# Fitting a helical minibinder to a Bacillus integrase

The site on this target, a site-specific integrase from an unclassified Bacillus (possibly just one domain of it), mixes aromatic and aliphatic side chains with charged and polar ones. A binder has to cover the greasy surface while leaving each polar group either a partner or access to water. Here the binder is a helical protein of 94 residues. All structures and binding outcomes described below come from computation, not from experiment.

Target sequence: MFLEKLFPHDKKLSIHTVKAYRSDAKTLLSFLTDHSLSFRDIGFPEVKAYNKFIKEKHPAKSSIRKLEVFRRVLDFGYETQFYKAHLSTWISKPISKKG

Starting binder sequence: SDEEYFIILKEVLEVLSEKDLSEFGESAADLLEEIVKMKNPKIKKLAKKVVKKLAKNPKKSYVIVKFYKALKAAVKKGDDEKVEKILEKIIKEL

This is the structural model for those sequences.
Amino acid sequence: MFLEKLFPHDKKLSIHTVKAYRSDAKTLLSFLTDHSLSFRDIGFPEVKAYNKFIKEKHPAKSSIRKLEVFRRVLDFGYETQFYKAHLSTWISKPISKKG
Amino acid sequence: SDEEYFIILKEVLEVLSEKDLSEFGESAADLLEEIVKMKNPKIKKLAKKVVKKLAKNPKKSYVIVKFYKALKAAVKKGDDEKVEKILEKIIKEL
């Protein structure tokens, strides 16, 4: 019942997509917590470690989404000067299949 | 898209610890103050109100990024009335 009513009716993202982003955020938080890291502690080595962790633990499609969420967090931190380095540059975006 | 970006940020901020939220909120407040640092006393007062509200609700730090481009453009043009209106909109969302 509630799933049929959760389908969005405007230009906002679907409830499924929003729930997936929240799950991806929790995955990142769990990784940091498990390694005794805060968001402030993220540097290039931690970006590489998280990228490897996600690719080893999750299917390719899920990995792409989780790394996209991570990239956006890093961009937010860079835009707000929370991070001094542009950390997201290490994370490659998926290449277009037609080109 | 910009809308997807802000939805992602909102969801991330919802799950952060209080310590991480406070640090992100502080960084967003510093960005705001940097943008408006050379403006008149009324604009500085509005900016301080934004900083106070953001400290009380750091989960809304994405609002600063949402209005950042418009605020920076208004400051560059010296359009103080528009800067005030944008800051008032930020205050209303916080």

Each design makes one change to the binder and is compared with the running best, which at first is the starting sequence.

## The surface around target F76 and T80

The first design carries S61L, and predicted binding is improved. On binder helix 4, serine only grazes target F76, whereas leucine rests against the ring. A larger nonpolar side chain probably covers this aromatic surface better. Elsewhere, binder V15 gains contact with target R22, and binder S27 forms hydrogen bonds to the backbone of target T80 and F82. S61L is carried forward.

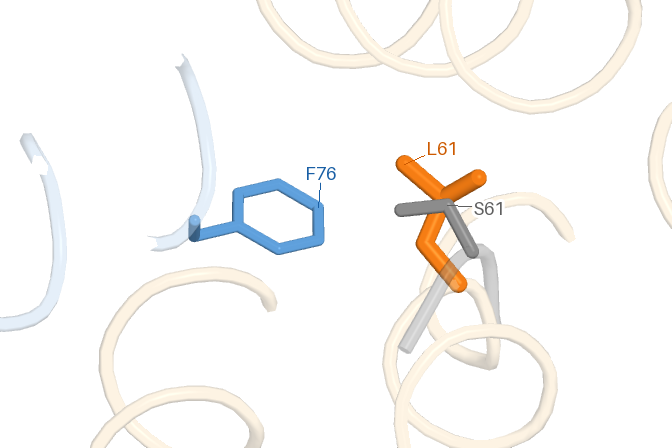
S61L beside target F76, with the old side chain in gray, the new one in orange and the target in blue. Here and below, any dashes link polar atoms that lie close in one sampled model; the text follows the consensus of the predictions, so the two can differ.

With V65Y, also on helix 4, the design is much less likely to bind, by the model. Valine lies against target F76, but the tyrosine variant cannot be placed reliably, so its contacts are unknown. The ring may be too bulky for this spot. The running best keeps valine.

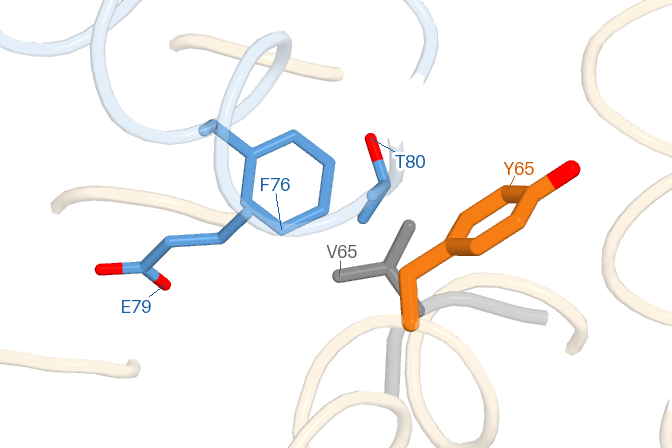
V65Y with target F76, E79 and T80.

L31E, on helix 2, greatly improves the modelled interface. Leucine and glutamate both contact target T80 and Q81, while binder V65 gains contact with target E79 and binder E23 eases away from target F82. These small differences do not explain so large a gain, though glutamate plausibly suits its polar neighbours better than leucine does. The running best becomes S61L/L31E.

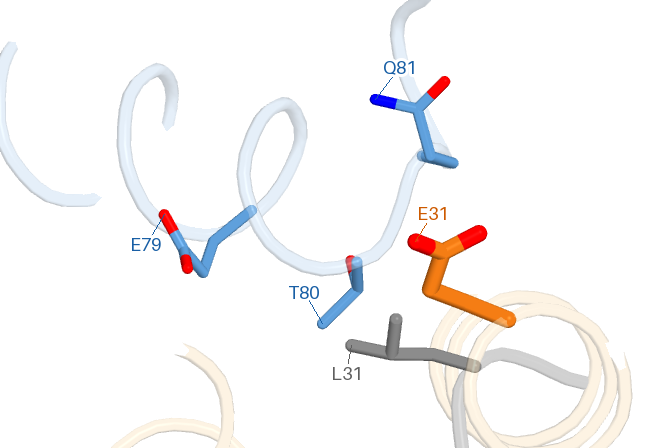
L31E with target E79, T80 and Q81.

## Target R22 and the aromatic patch

Predicted binding is sharply reduced by E11I, on helix 1. Glutamate lies against target V18, Y21 and R22 and forms a salt bridge with the arginine. Isoleucine still touches Y21 and R22 but gives up V18 and cannot pair with a charge. The binder also shifts, and its I7, V15 and V65 lose contact with target Y21, K26 and E79, respectively. The salt bridge may help hold the helix in register, and E11 stays.

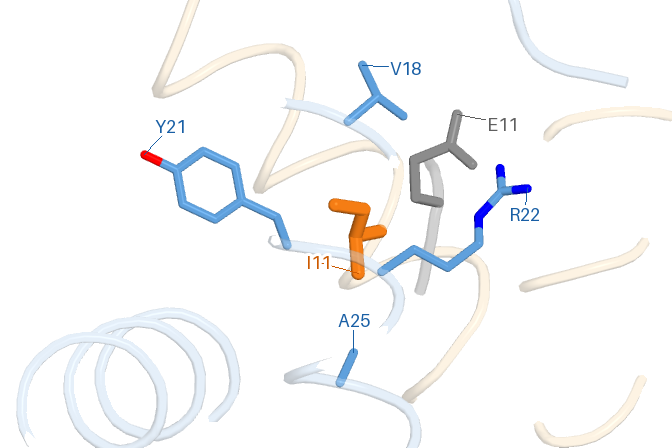
E11I with target V18, Y21, R22 and A25.

The next design makes the change F24D on helix 2, and predicted binding falls steeply. Phenylalanine sits among target F39, F76 and F82, forming an aromatic cluster across the interface. The aspartate variant yields no trustworthy arrangement of the complex. A short, charged side chain would presumably leave this space unfilled and be costly to remove from water. The change is dropped.

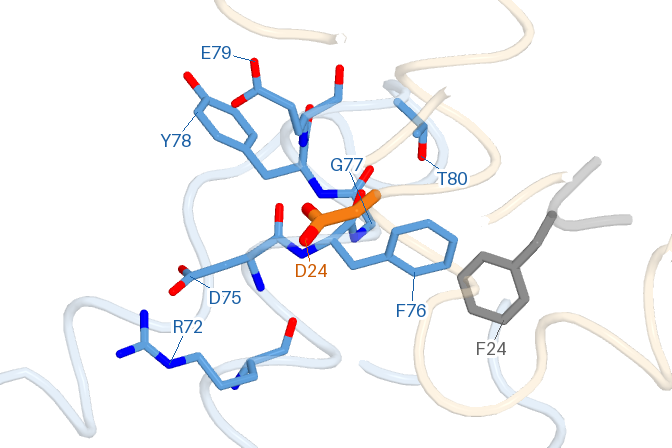
F24D laid onto the earlier design's pose, with target residues including F76, G77 and T80.

V65Y is now made on the S61L/L31E background, where the modelled interface deteriorates badly. This time contacts can be read: tyrosine touches target F76 and E79, as valine does, and binder K72 gains a hydrogen bond to the backbone of target E79. Nothing in those contacts accounts for the loss, but both backgrounds suggest that the position accommodates a compact side chain more easily. Valine remains.

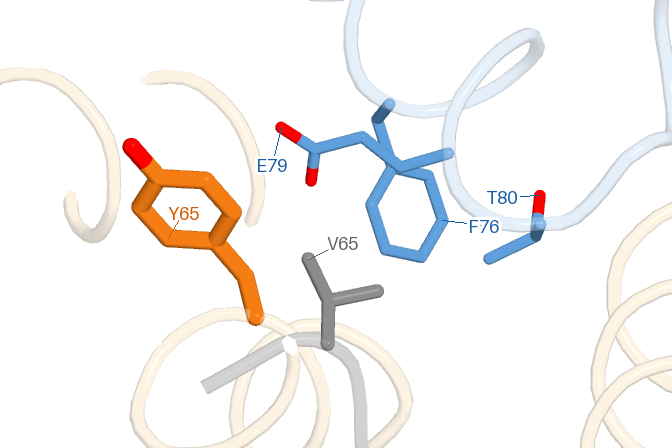
V65Y in the S61L/L31E binder, with target F76, E79 and T80.

With F24W, predicted binding is reduced. Tryptophan keeps target F76 and F82, trades F39 for V73 and G77, and forms a hydrogen bond to T80. Nearby, binder S27 exchanges its hydrogen bonds to the backbone of target T80 and F82 for one to target R40, and binder V65 loses target E79. The larger ring seems to preserve the hydrophobic character that aspartate lacks, at the price of disturbing its neighbours. F24 is retained.

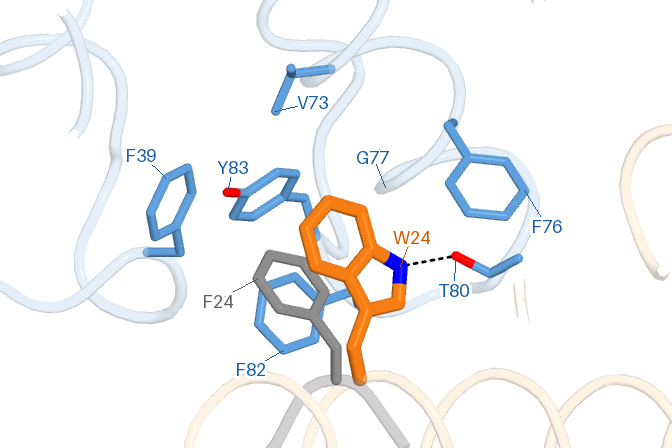
F24W among target F39, V73, F76, G77, T80 and F82.

On helix 1, L9F leaves the design far less likely to bind, by the model. Either side chain contacts target F76, but with phenylalanine present, binder L13 no longer reaches that ring. Binder E3 picks up a contact with target K11. One reading is that the added bulk crowds a surface that several binder residues share. The running best keeps L9.

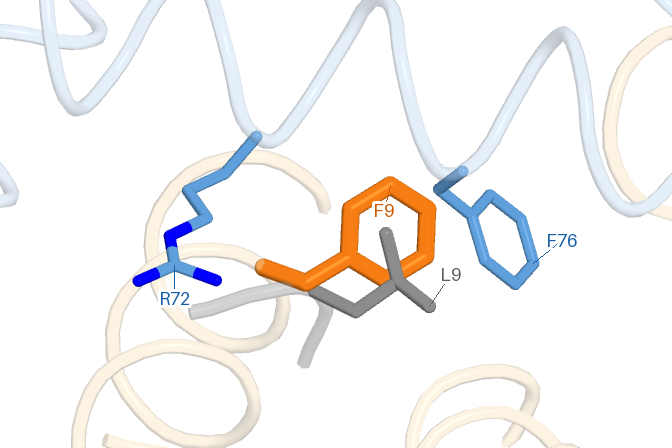
L9F with target R72 and F76.

## The charged rim

E14I, on helix 1, leaves predicted binding essentially unchanged. Glutamate and isoleucine each lie against target R22. Unlike binder E11, E14 has no salt bridge to that arginine to lose, which may be why the same substitution is tolerated here. The change is not carried forward.

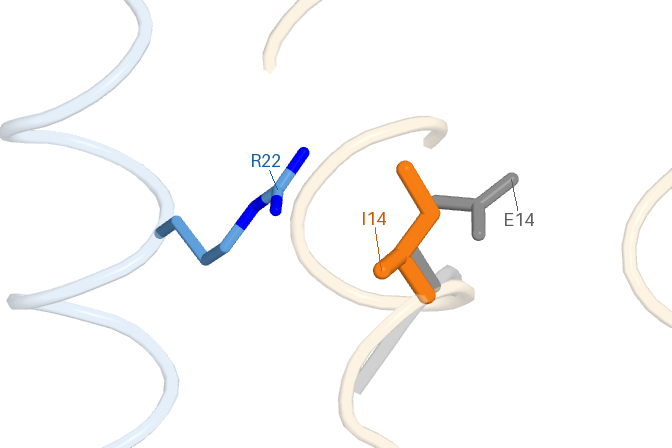
E14I beside target R22.

The charge reversal E4K, near the start of helix 1, gives a design about as likely to bind as the running best, by the model. Glutamate touches target Y21 and forms a hydrogen bond to it. Lysine keeps the contact, loses the bond and makes a salt bridge with target E68, which binder I8 now also touches. One polar interaction appears to compensate for the other, and E4 stays.

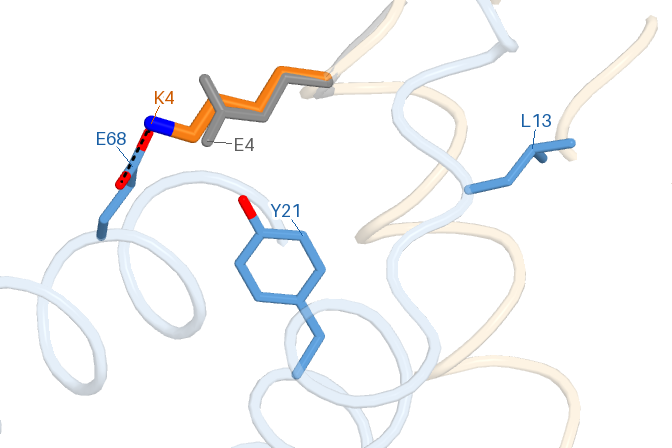
E4K with target L13, Y21 and E68.

The modelled interface deteriorates with E23H, on helix 2. Both side chains only brush target R40 and F82, so the contacts offer no explanation. Glutamate may benefit from a longer-range attraction to the arginine, which a mostly neutral histidine would lack. The change is set aside.

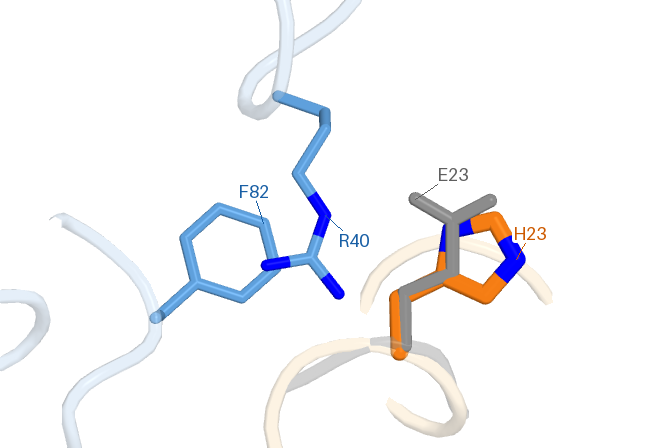
E23H with target R40 and F82.

## The nonpolar face of helix 1

L9V makes no appreciable difference to predicted binding. Valine maintains leucine's contact with target F76. Binder Y5 and I7 gain contacts with target D75 and V18, respectively, and binder K72 forms a hydrogen bond to the backbone of target E79, while binder V65 loses E79. Taken with L9F, this suggests that the position tolerates a smaller aliphatic group much better than a larger aromatic one. Leucine remains in the running best.

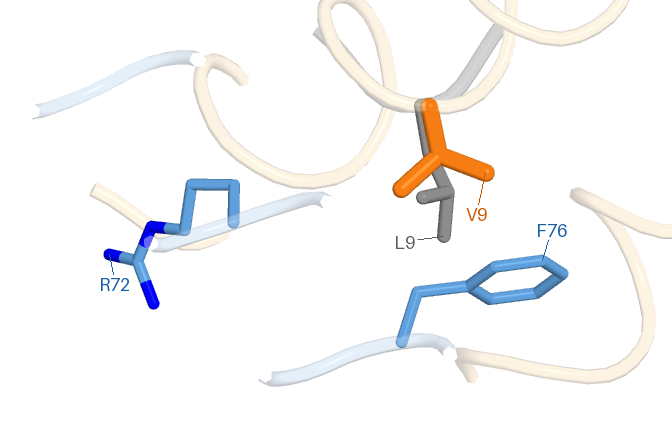
L9V with target R72 and F76.

One residue earlier, I8F greatly reduces predicted binding. Phenylalanine meets the same target residues as isoleucine: Y21, V69 and R72. However, binder I7 and E11 both lose target Y21, and binder V65 loses target E79. The ring may wedge the surfaces apart, which shows why the neighbours of a changed residue need checking too. I8 is kept.

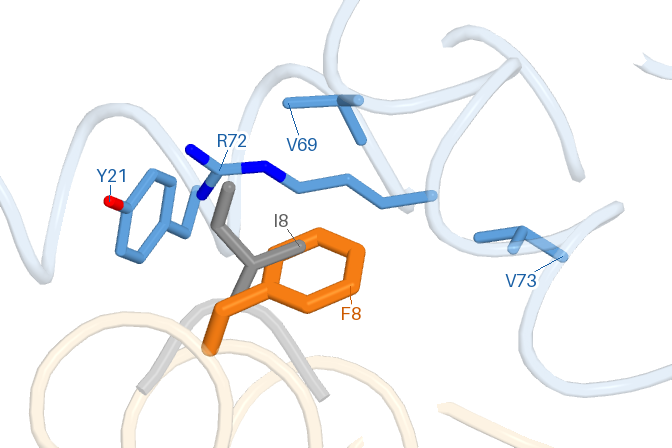
I8F with target Y21, V69, R72 and V73.

## Helix 2 and the target loop at F82

With E23W, the modelled interface deteriorates severely. Where glutamate hardly reaches the target, tryptophan lies against its S38, R40 and F82. Yet binder I7 and E11 lose target Y21, and binder V65 loses target E79. Like histidine, tryptophan removes a negative charge near target R40, and its bulk may also disturb how the binder sits. Glutamate stays.

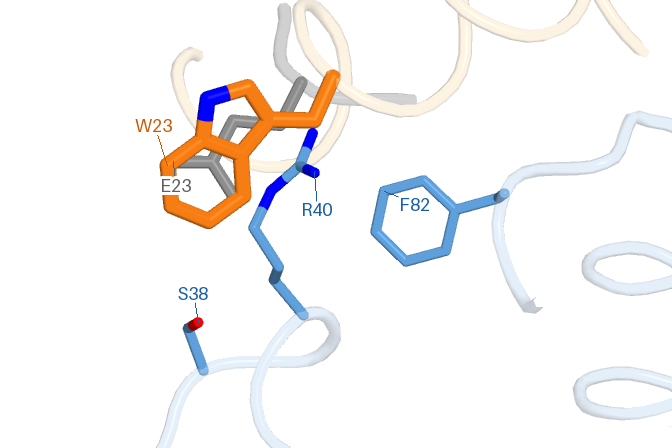
E23W with target S38, R40 and F82.

S27H makes binding much less likely, by the model. Serine touches target F82 and forms hydrogen bonds to the backbone of target T80, Q81 and F82. Histidine keeps the F82 contact but replaces those bonds with a contact and a hydrogen bond to target R40. Binder E31 also loses target T80, and binder V65 loses target E79. A small hydroxyl can probably approach this backbone in a way that a ring cannot, and S27 is retained.

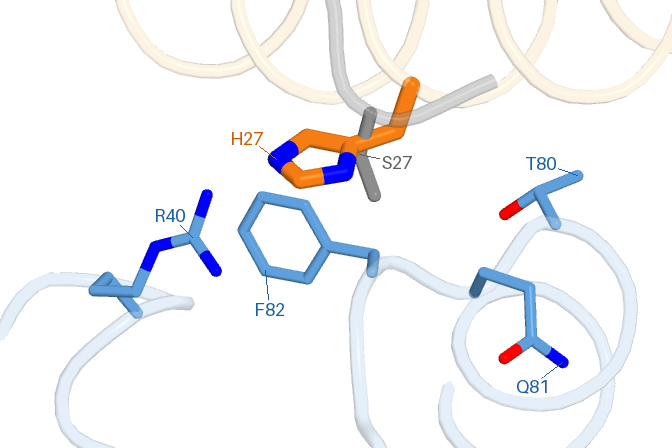
S27H with target R40, T80, Q81 and F82.

A28S brings a large reduction in predicted binding. Alanine and serine both sit against target T80. Binder E23 gains contact with target F82, while binder L13 and V65 lose target F76 and E79, respectively. The local contact does not explain the size of the effect, although enclosing a hydroxyl without a hydrogen-bond partner could be costly. The running best keeps alanine.

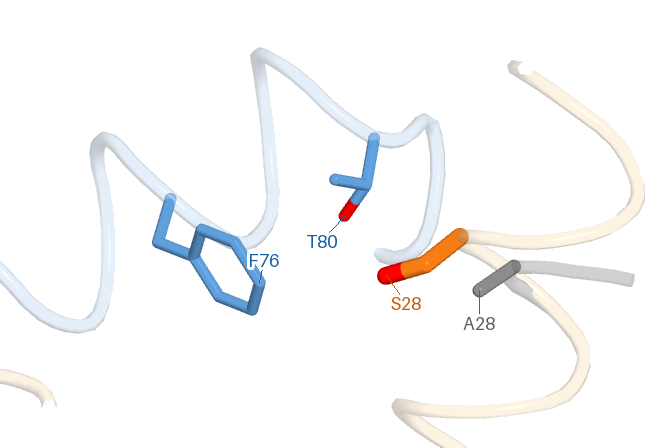
A28S with target F76 and T80.

## The whole interface

The best design overall is S61L/L31E. Its predicted binding is greatly improved over the start, and its interface is modelled with confidence.

Final binder sequence: SDEEYFIILKEVLEVLSEKDLSEFGESAADELEEIVKMKNPKIKKLAKKVVKKLAKNPKKLYVIVKFYKALKAAVKKGDDEKVEKILEKIIKEL

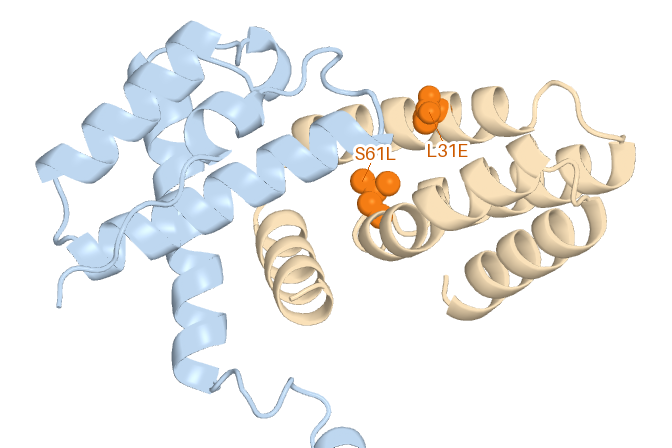
The final complex, with the target in pale blue, the binder in pale orange and the side chains from S61L/L31E as orange spheres.

At the centre of this site, the predictions favor closely fitted nonpolar side chains. Binder F24 joins target F39, F76 and F82, and fares better than either aspartate or tryptophan. Binder L9, L13, L61 and V65 surround target F76, while binder I8 fits against target Y21, V69 and R72. Leucine is preferred to serine at binder position 61, and valine is acceptable at 9.

Around that centre, they favor specific polar partners: binder E11 paired with target R22, a serine at 27 bonded to the target backbone from T80 to F82, and glutamates at 31 and 23, near target Q81 and R40, respectively. Binder positions 4 and 14 tolerate the substitutions tried.

By these predictions, a binder should avoid aromatic bulk at positions 8, 9 and 65, rings at 23 and 27, a hydroxyl in place of the small nonpolar A28, a negative charge in the aromatic cluster, and loss of the salt bridge at 11.